Scientist: What surface of the target does this antibody Fv cover?

Colleague: A patch of loops, helices and a short strand on the uncharacterized FAD-binding protein C1783.01 from Schizosaccharomyces pombe. All structures and binding outcomes here are computed predictions, not measurements.

Scientist: The target sequence is: YGIFAAPILDVRVLTNPGAVKRTYNLCLDISKYPLLEGKDWKIGGSFGIMPPNSDAEVLHLAHLLKIPQHELYVTKVLRTNGGRWPTIWGEDKPRCLYTSLYHIFKWCSDFISKPPTKSLIRLLAEHTLNPVEKSVLLALSDFRQDESYCRICTQSCVTLPDILEAFPSCHPPVDHLISALPQLMPRWYSISNDPSLANKRLEMAFTVQEYHSPNGQSRTGICTGFLEDLALAFLKARHDGSLANKKFTVPMFRGVQQNPFAK

The starting binder is: VH: EVQLVQSGAEVKKPGESLRISCKGSGYSFTEYWMHWVRQAPGQGLEWMGIIYPGDSDTGYNQKFKGRVTISADKSISTAYLQWSSLKASDTAMYYCARLDLFVNSYYFDYWGQGTLVTVSS VL: AIQLTQSPSSLSASVGDRVTITCSATSSVRYMHWYLQKPGQSPQLLIYDASNRATGVPDRFSGSGSGTDFTLKISRVEAEDVGVYYCQQPSSYPLTFGQGTKVEIK

This is the structural model for those sequences.
């Protein structure tokens, strides 16, 4: 199955003002979702949402990597040569990809929700000019010991942008980074109604996942932050009477996630 | 067409200061890393450091850190290599080179013609 | 720093000879580039990523290798191939070059 752009029909805030957690209900129009013959939606079933990285996060990463803004959007021919791209999608077959760096960072690479792997940190260390910064990155990447990595990267919710900011002499090649970043994965949600009985409207609830960066900034999870941004924009458009002029969709699917570079 | 044009040859004495230049044209100067590479007489190539002219982010080979200053003036699309006090061992040909950052390769695609610096008493 | 050692340091060849130049790294590198510096000129790229010819480079030039050992070959050397050949690794800072291989044509 491909990714379906499900229109948002309604948003309901489920938590009271001032509550510690923010929870929303979304109502999605799935009337045009292509179902396999003999299949139908079930209450308590699950579906996947494919959350993109925000444009702000993509542009910030591009800035940190010194990628010219005009080059970010240019379609390029990228060759996978038995090990560069297959580690992202688990296939070891050479092929050509026709895509942009923007599309890869927006839809394909997870540089926010997980701390960098030791392998990625080693790549960063290799491309770090300042010897003090390099020695710190080498220590974090040391496969013989986990103490520094767990304390700094895992427990503090460190991301690739956080490392690039903290280690300004680190200048890795972009194509090496892309091959070393994990694939952006779907998030799974439960269906809270029976859409077959509700005029092909799917209801789901989500609670915003919050955490703090190493410098104390509040951050949201990729998917729940994306959904909250849509929910708040929908509510604002409804309040302002501009809802008919705007399109609010959730990229969703019922089956296995499709490869974003499928032939 | 991309061109890197360097300043002319210099003859200096030990202890003197010097700034040599590399002017880039035919491309967006502020959006590509510029590198400096030296070649002592009869010797091979040696990487000295980098600058991103857009924000002057600068990095050095530790061998040359504190010995030279790499800078750029983006208003005139020019990168600089500068010594505050030259030594006889600084006698070399100096090249500027642009690095191709785009996905397929990470190599020096354009080189300046070189600036010969001679330091002798 | 990753040191690159080329072999031979120099060679003399006749037109039509096959020339082989090796480059050994002190640790594994992901990529290797080859440059030619003709007499009185700046270096110019010949081979990138171990085996890919740069634009305009004749097919008599070929590169191979991985890990720590890389090879540049000229299948039939021509008079214009005179100069110093350098391997260069972009995989780790500081960026490093081999010491060079001087090729003379008789």
């Amino acid at each position: 199955y491909g990714i379906f752009a499900a229109p948002i029909l309604d948003v309901r805030v489920l938590t009271n003002p001032g509550a510690v957690k923010r929870t929303y209900n979304l109502c999605l129009d799935i009337s045009k979702y292509p179902l396999l013959e003999g299949k139908d939606w079930k209450i308590g079933g699950s579906f996947g949402i494919m959350p993109p990285n925000s444009d702000a996060e993509v542009l910030h990463l591009a800035h940190l990597l010194k990628i010219p803004q005009h080059e970010l959007y240019v379609t390029k021919v990228l060759r996978t040569n038995g090990g560069r791209w297959p580690t992202i999608w688990g296939e070891d077959k050479p092929r050509c990809l026709y895509t942009s760096l923007y599309h890869i960072f927006k839809w394909c690479s997870d540089f926010i929700s997980k701390p960098p792997t030791k392998s990625l940190i080693r790549l960063l260390a290799e491309h770090t000019l300042n010897p003090v910064e390099k020695s710190v990155l080498l220590a974090l990447s040391d496969f013989r010991q986990d103490e520094s990595y767990c304390r700094i990267c895992t427990q503090s919710c460190v991301t690739l942008p956080d490392i690039l900011e903290a280690f300004p002499s680190c200048h890795p090649p972009v194509d090496h980074l892309i091959s070393a970043l994990p694939q952006l994965m779907p998030r799974w949600y439960s269906i809270s109604n029976d859409p077959s009985l509700a005029n092909k409207r799917l209801e789901m609830a989500f609670t915003v996942q919050e955490y703090h960066s190493p410098n104390g900034q509040s951050r949201t999870g990729i998917c729940t932050g994306f959904l909250e941004d849509l929910a708040l924009a929908f509510l604002k458009a409804r309040h302002d009477g501009s809802l008919a002029n705007k399109k609010f969709t959730v990229p969703m699917f019922r089956g296995v996630q499709q490869n974003p570079f499928a032939k | 067409e991309v061109q890197l044009v360097q300043s002319g040859a210099e003859v200096k004495k030990p202890g003197e200061s010097l700034r040599i230049s590399c002017k880039g044209s035919g491309y967006s100067f502020t959006e590509y890393w510029m590198h400096w590479v030296r070649q002592a007489p009869g010797q091979g190539l040696e990487w000295m450091g980098i600058i991103y002219p857009g924000d002057s982010d600068t990095g050095y080979n530790q061998k040359f850190k504190g010995r030279v200053t790499i800078s750029a003036d983006k208003s005139i699309s020019t990168a600089y290599l500068q010594w505050s006090s030259l030594k006889a061992s600084d006698t070399a040909m100096y090249y500027c080179a642009r690095l191709d950052l785009f996905v397929n390769s990470y190599y020096f695609d354009y080189w300046g013609q070189g600036t010969l610096v001679t330091v002798s008493s | 720093a990753i040191q690159l050692t080329q072999s031979p340091s120099s060679l003399s060849a006749s037109v039509g000879d096959r020339v082989t130049i090796t480059c050994s790294a002190t640790s594994s590198v992901r990529y290797m580039h080859w440059y030619l510096q003709k007499p009185g000129q700046s270096p110019q790229l010949l081979i990138y990523d171990a085996s890919n010819r740069a634009t305009g480079v004749p097919d008599r030039f070929s590169g191979s290798g991985s890990g720590t050992d890389f090879t540049l070959k000229i299948s039939r050397v021509e008079a214009e191939d005179v100069g110093v050949y350098y391997c260069q690794q972009p995989s780790s800072y500081p960026l490093t070059f081999g010491q060079g291989t001087k090729v003379e044509i008789k």

Numbering runs sequentially along each chain. After heavy D57N/light Y31H, does the binder hold the target more or less avidly?

Colleague: Far less avidly, the prediction says. In the parent sequence, meaning the best so far, heavy Asp57 forms a salt bridge with target Lys66, and light Tyr31 rests against target His176. Asparagine lacks the charge and histidine has a smaller ring. Either could matter, but the variant cannot be placed reliably on the target.

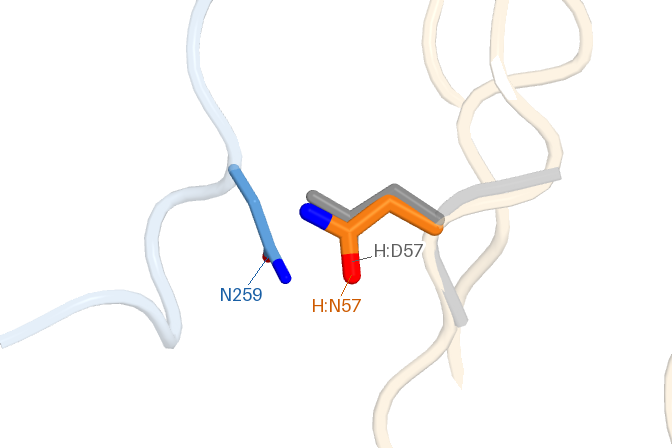
Heavy D57N near target Asn259, with the old binder overlaid on the new pose, the old side chain gray, the new orange and target residues blue. In every panel, a dashed line is a polar contact in that particular model; the text counts only contacts that most of the models share.

Scientist: I'm deciding whether to order heavy V103N. Does it bind better or worse than the parent sequence?

Colleague: Worse; predicted binding drops sharply. Heavy Val103, in CDR-H3, touches target Leu78, while the variant has no dependable pose. A polar amide probably suits that greasy neighbor poorly.

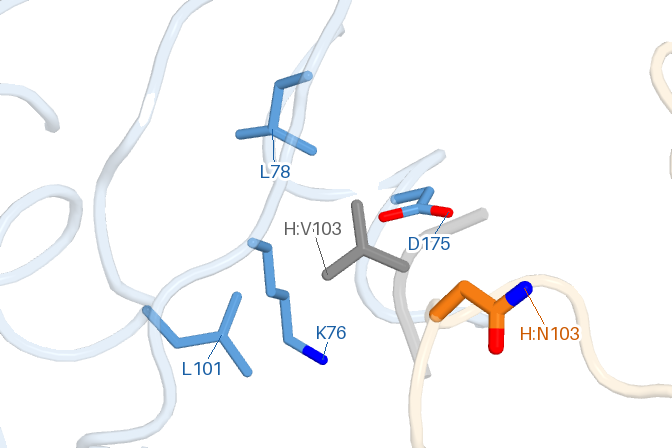
Heavy V103N with target Lys76, Leu78, Leu101 and Asp175.

Scientist: Heavy D57M/V103M would impair recognition. True?

Colleague: True, modelled recognition is badly impaired. One methionine removes the charge facing target Lys66, and the other puts a longer, flexible chain where valine meets target Leu78. The new contacts are uncertain, and neither mutation can be blamed alone.

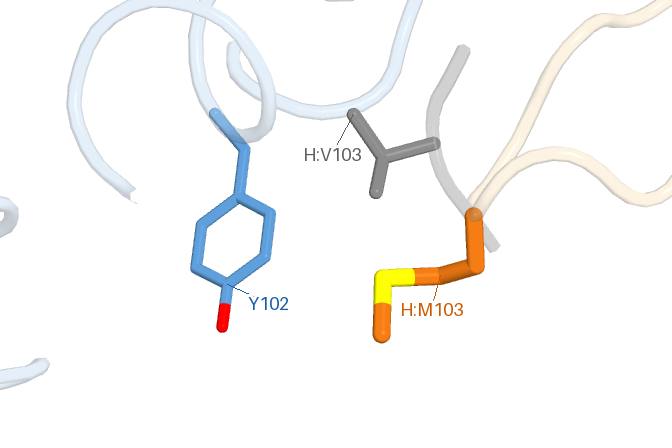
Heavy V103M near target Tyr102, with the old binder overlaid on the new pose.

Scientist: Should heavy F102W/V103F be considered a downgrade?

Colleague: No, a predicted upgrade, and both mutations carry forward. Heavy Phe102 lies against target Glu71 and Lys76, whereas tryptophan reaches target Leu101 and Val174. Heavy Phe103 keeps valine's contact with target Leu78 and adds Lys76 and Leu101. Larger aromatics plausibly cover this mostly hydrophobic patch better, though the credit belongs to the pair.

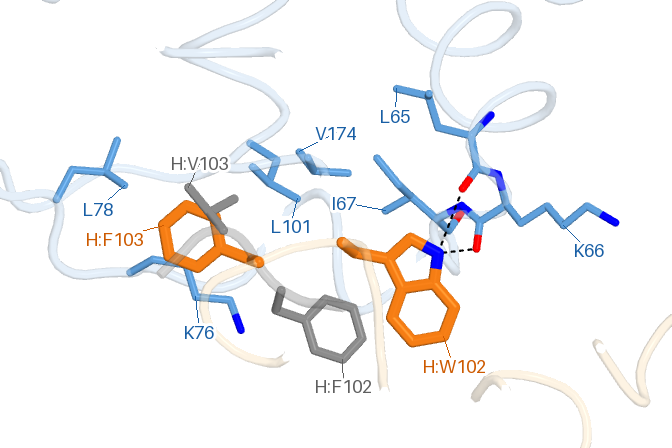
Heavy F102W/V103F with target Lys76, Leu78, Leu101 and Val174, the old binder overlaid on the new pose.

Scientist: Does heavy W33Y/W102F give better affinity than the new parent sequence?

Colleague: No, much poorer computed affinity. Heavy Trp33, in CDR-H1, leans on target Lys66 and His171, and heavy Trp102 on target Leu101 and Val174. No reliable pose emerges, perhaps because the smaller rings bury too little surface.

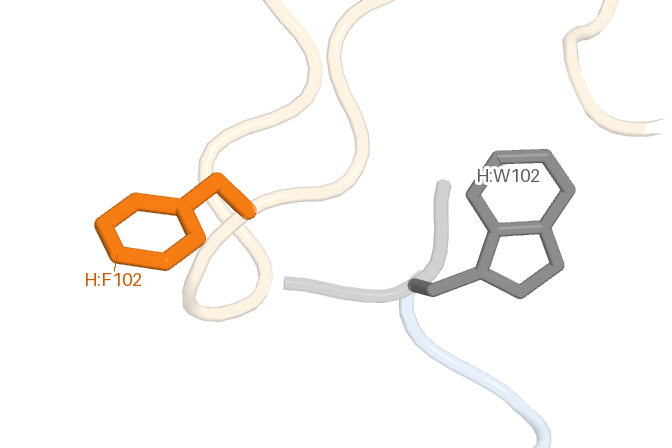
Heavy W102F, the old binder overlaid on the new pose, with no target residue near enough to draw.

Scientist: How does heavy W102F/light R30E stack up?

Colleague: Far behind the parent sequence in predicted binding. The heavy-chain ring shrinks again, and light Arg30, in CDR-L1, which only grazes target Leu123 and Glu126, reverses its charge. Repulsion from Glu126 is conceivable, but the variant's placement is too uncertain to tell.

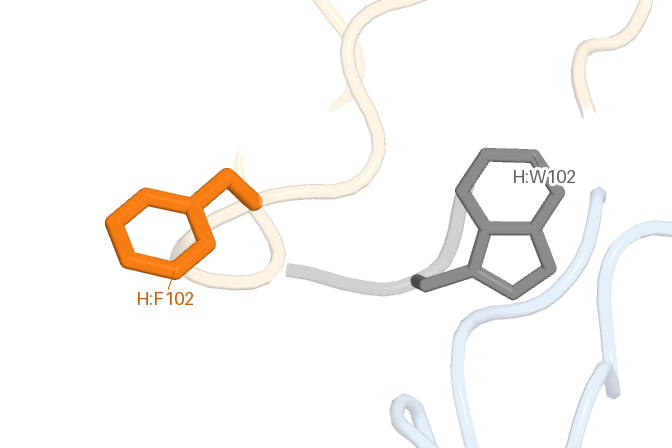
Heavy W102F, with the old binder superimposed on the new pose and no target residue within drawing range.

Scientist: After heavy E31N, is binding more or less avid?

Colleague: Much less avid, by prediction. Heavy Glu31, in CDR-H1, sits against target Pro68 and hydrogen-bonds to target His70. Asparagine is shorter and neutral, and yields no trustworthy pose. The lost charge may be responsible.

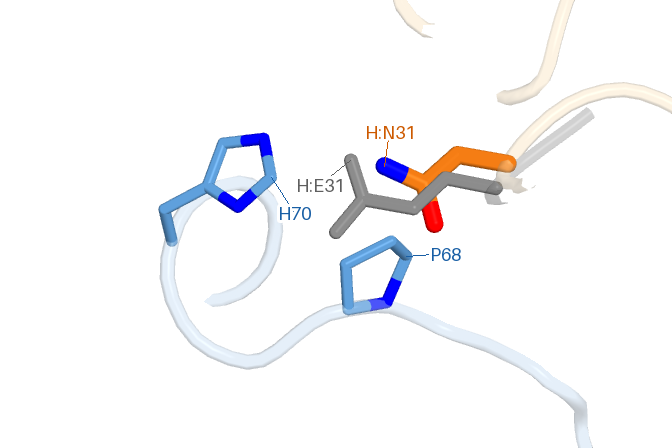
Heavy E31N with target Pro68 and His70.

Scientist: If I order heavy E31D/N104G, should I expect better or worse binding?

Colleague: Better; modelled binding improves, and both join the parent sequence. Heavy Asp31 stays on target Pro68 without the His70 bond, suggesting that charge matters more than that bond. In CDR-H3, heavy Asn104 makes a backbone hydrogen bond to target Asp175, which glycine merely brushes. These contacts don't explain the gain.

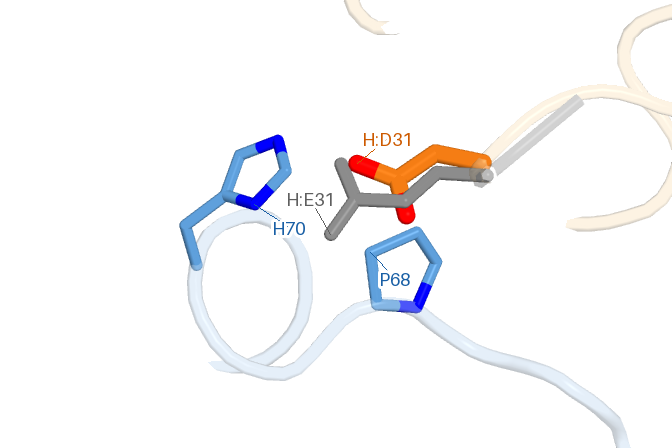
Heavy E31D with target Pro68 and His70.

Scientist: True or false: heavy D31E/light S92K would impair recognition?

Colleague: True, and severely in the prediction. Heavy Asp31 lengthens beside target Pro68, while light Ser92, in CDR-L3, which skims target Glu126, His127 and Lys134, becomes long and positive. Crowding or repulsion from Lys134 is possible, but there is no firm pose to check.

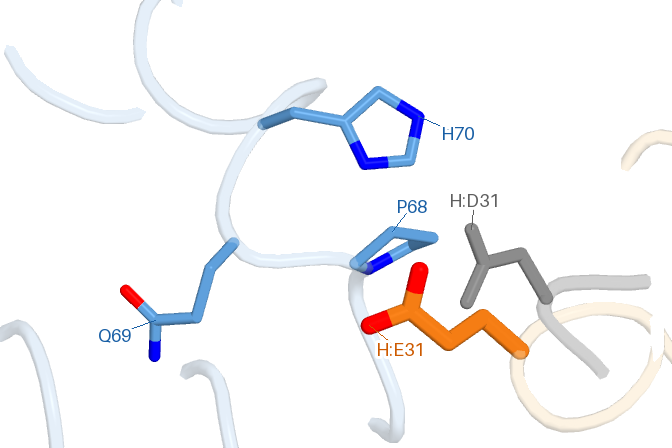
Heavy D31E with target Pro68, Gln69 and His70.

Scientist: Is heavy D31E/Y52V a downgrade?

Colleague: Yes, a large predicted downgrade. Besides the longer acid at target Pro68, CDR-H2 loses the heavy Tyr52 ring that lies along target Lys66. Valine may be too short to replace it, although the new contacts are unresolved.

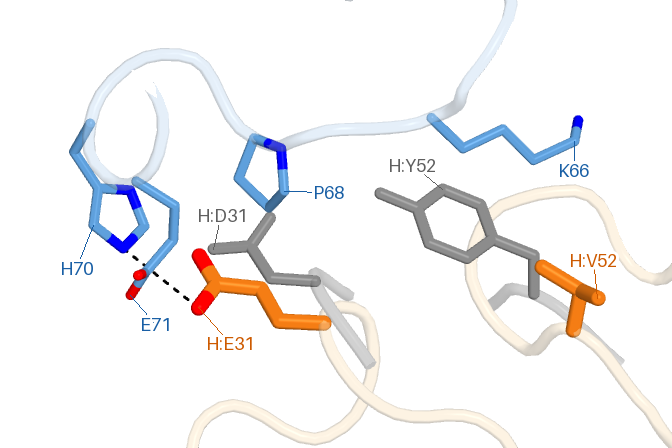
Heavy D31E/Y52V with target Lys66, Pro68, His70 and Glu71.

Scientist: Does heavy D31E/light R30E give better affinity?

Colleague: No, far poorer expected affinity, with no credible pose. In this parent sequence, light Arg30 touches target Leu123 and forms a salt bridge with target Glu126, which glutamate would probably repel. Heavy D31E again alters the Pro68 contact, but no trial isolates it, and earlier parent sequences accommodate glutamate there.

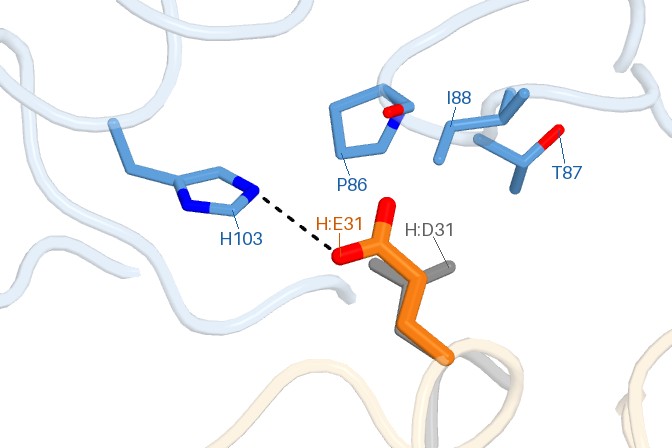
Heavy D31E with target Pro86, Thr87, Ile88 and His103, the old binder overlaid on the new pose.

Scientist: How does light P90F compare with the parent sequence?

Colleague: Ahead of it in computed binding, so it is kept. Light Pro90, in CDR-L3, makes a backbone hydrogen bond to target His127. Phenylalanine retains that and lays its ring against target His127 and Pro173. Heavy Tyr106 also gains contact with target Asp175 and hydrogen bonds to the backbone of Val174 and Asp175. The ring may fill spare room and help seat CDR-H3.

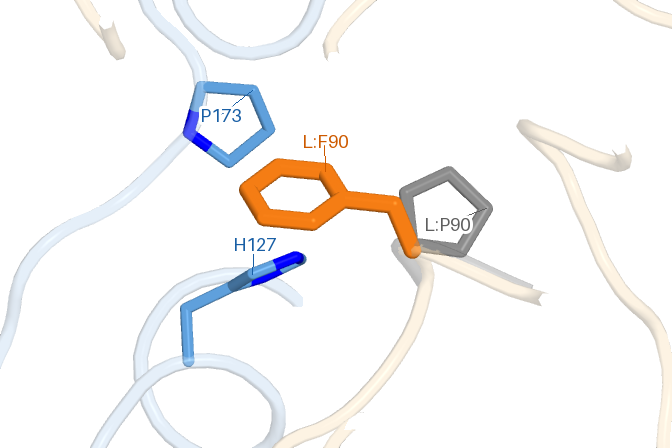
Light P90F with target His127 and Pro173.

Scientist: With light Y93N, does it bind more or less avidly?

Colleague: Far less avidly, as modelled. Light Tyr93, in CDR-L3, covers target His127 and Leu129 and makes backbone hydrogen bonds with target Glu126 and Lys134. The variant has no settled pose. Asparagine could in principle keep backbone bonds, so the missing ring is the likelier cause.

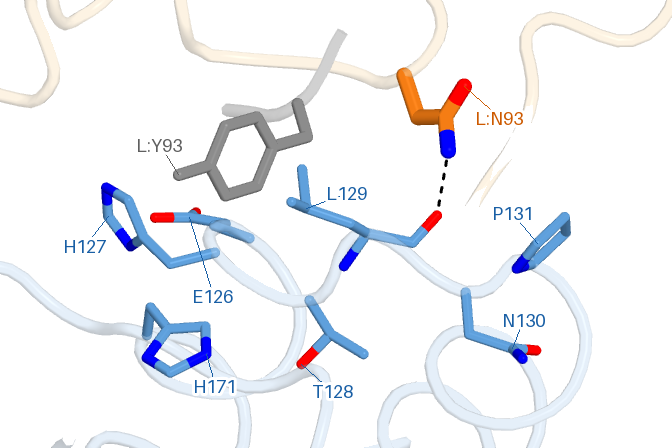
Light Y93N with target Glu126, His127, Leu129 and His171.

Scientist: Would heavy W33T/light R30K bind better or worse?

Colleague: Worse; predicted binding falls steeply. Threonine removes the broad ring against target Lys66 and His171. Light Arg30 now rests on target His176, and lysine preserves its charge. The tryptophan loss looks more drastic, but this trial gives no reliable pose and cannot separate the two.

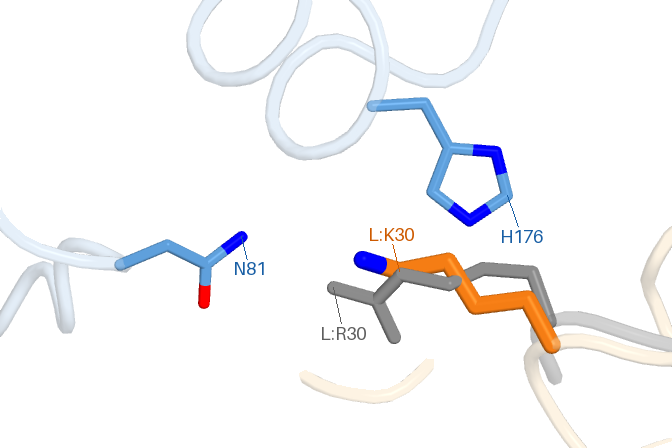
Light R30K with target Asn81 and His176.

Scientist: Which design is best overall?

Colleague: The one carrying heavy E31D/F102W/V103F/N104G and light P90F. It is predicted to bind far better than the start, with moderate confidence in its interface.

Its sequence is: VH: EVQLVQSGAEVKKPGESLRISCKGSGYSFTDYWMHWVRQAPGQGLEWMGIIYPGDSDTGYNQKFKGRVTISADKSISTAYLQWSSLKASDTAMYYCARLDLWFGSYYFDYWGQGTLVTVSS VL: AIQLTQSPSSLSASVGDRVTITCSATSSVRYMHWYLQKPGQSPQLLIYDASNRATGVPDRFSGSGSGTDFTLKISRVEAEDVGVYYCQQFSSYPLTFGQGTKVEIK

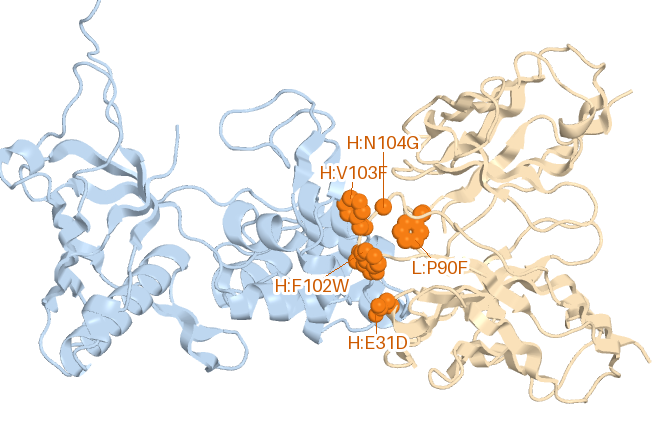
The whole final complex, with the target pale blue, the binder pale orange and side chains that differ from the start as orange spheres.

Scientist: What does this target want from a binder?

Colleague: The predictions favor surrounding target Lys66 with rings at heavy 33 and 52 and acids at heavy 55 and 57, with another acid at heavy 31 beside target Pro68.

They favor large aromatics at heavy 102 and 103, although their partners shift: in the final model, heavy Trp102 meets target Ile67, Pro68 and Glu71, and heavy Phe103 meets target Lys76. Heavy Tyr106 and light Tyr31 offer rings and hydrogen bonds along target Pro173 to His176. Aromatics at light 90 and 93 cover target His127, while light Tyr93 joins heavy Trp47 and Ile50 around target Leu129.

They disfavor asparagine at heavy 31, heavy 103 and light 93. Shrinking the other interface rings, removing the charge at heavy 57, or placing an acid at light 30 or lysine at light 92 also looks risky, though that evidence comes only from paired mutations.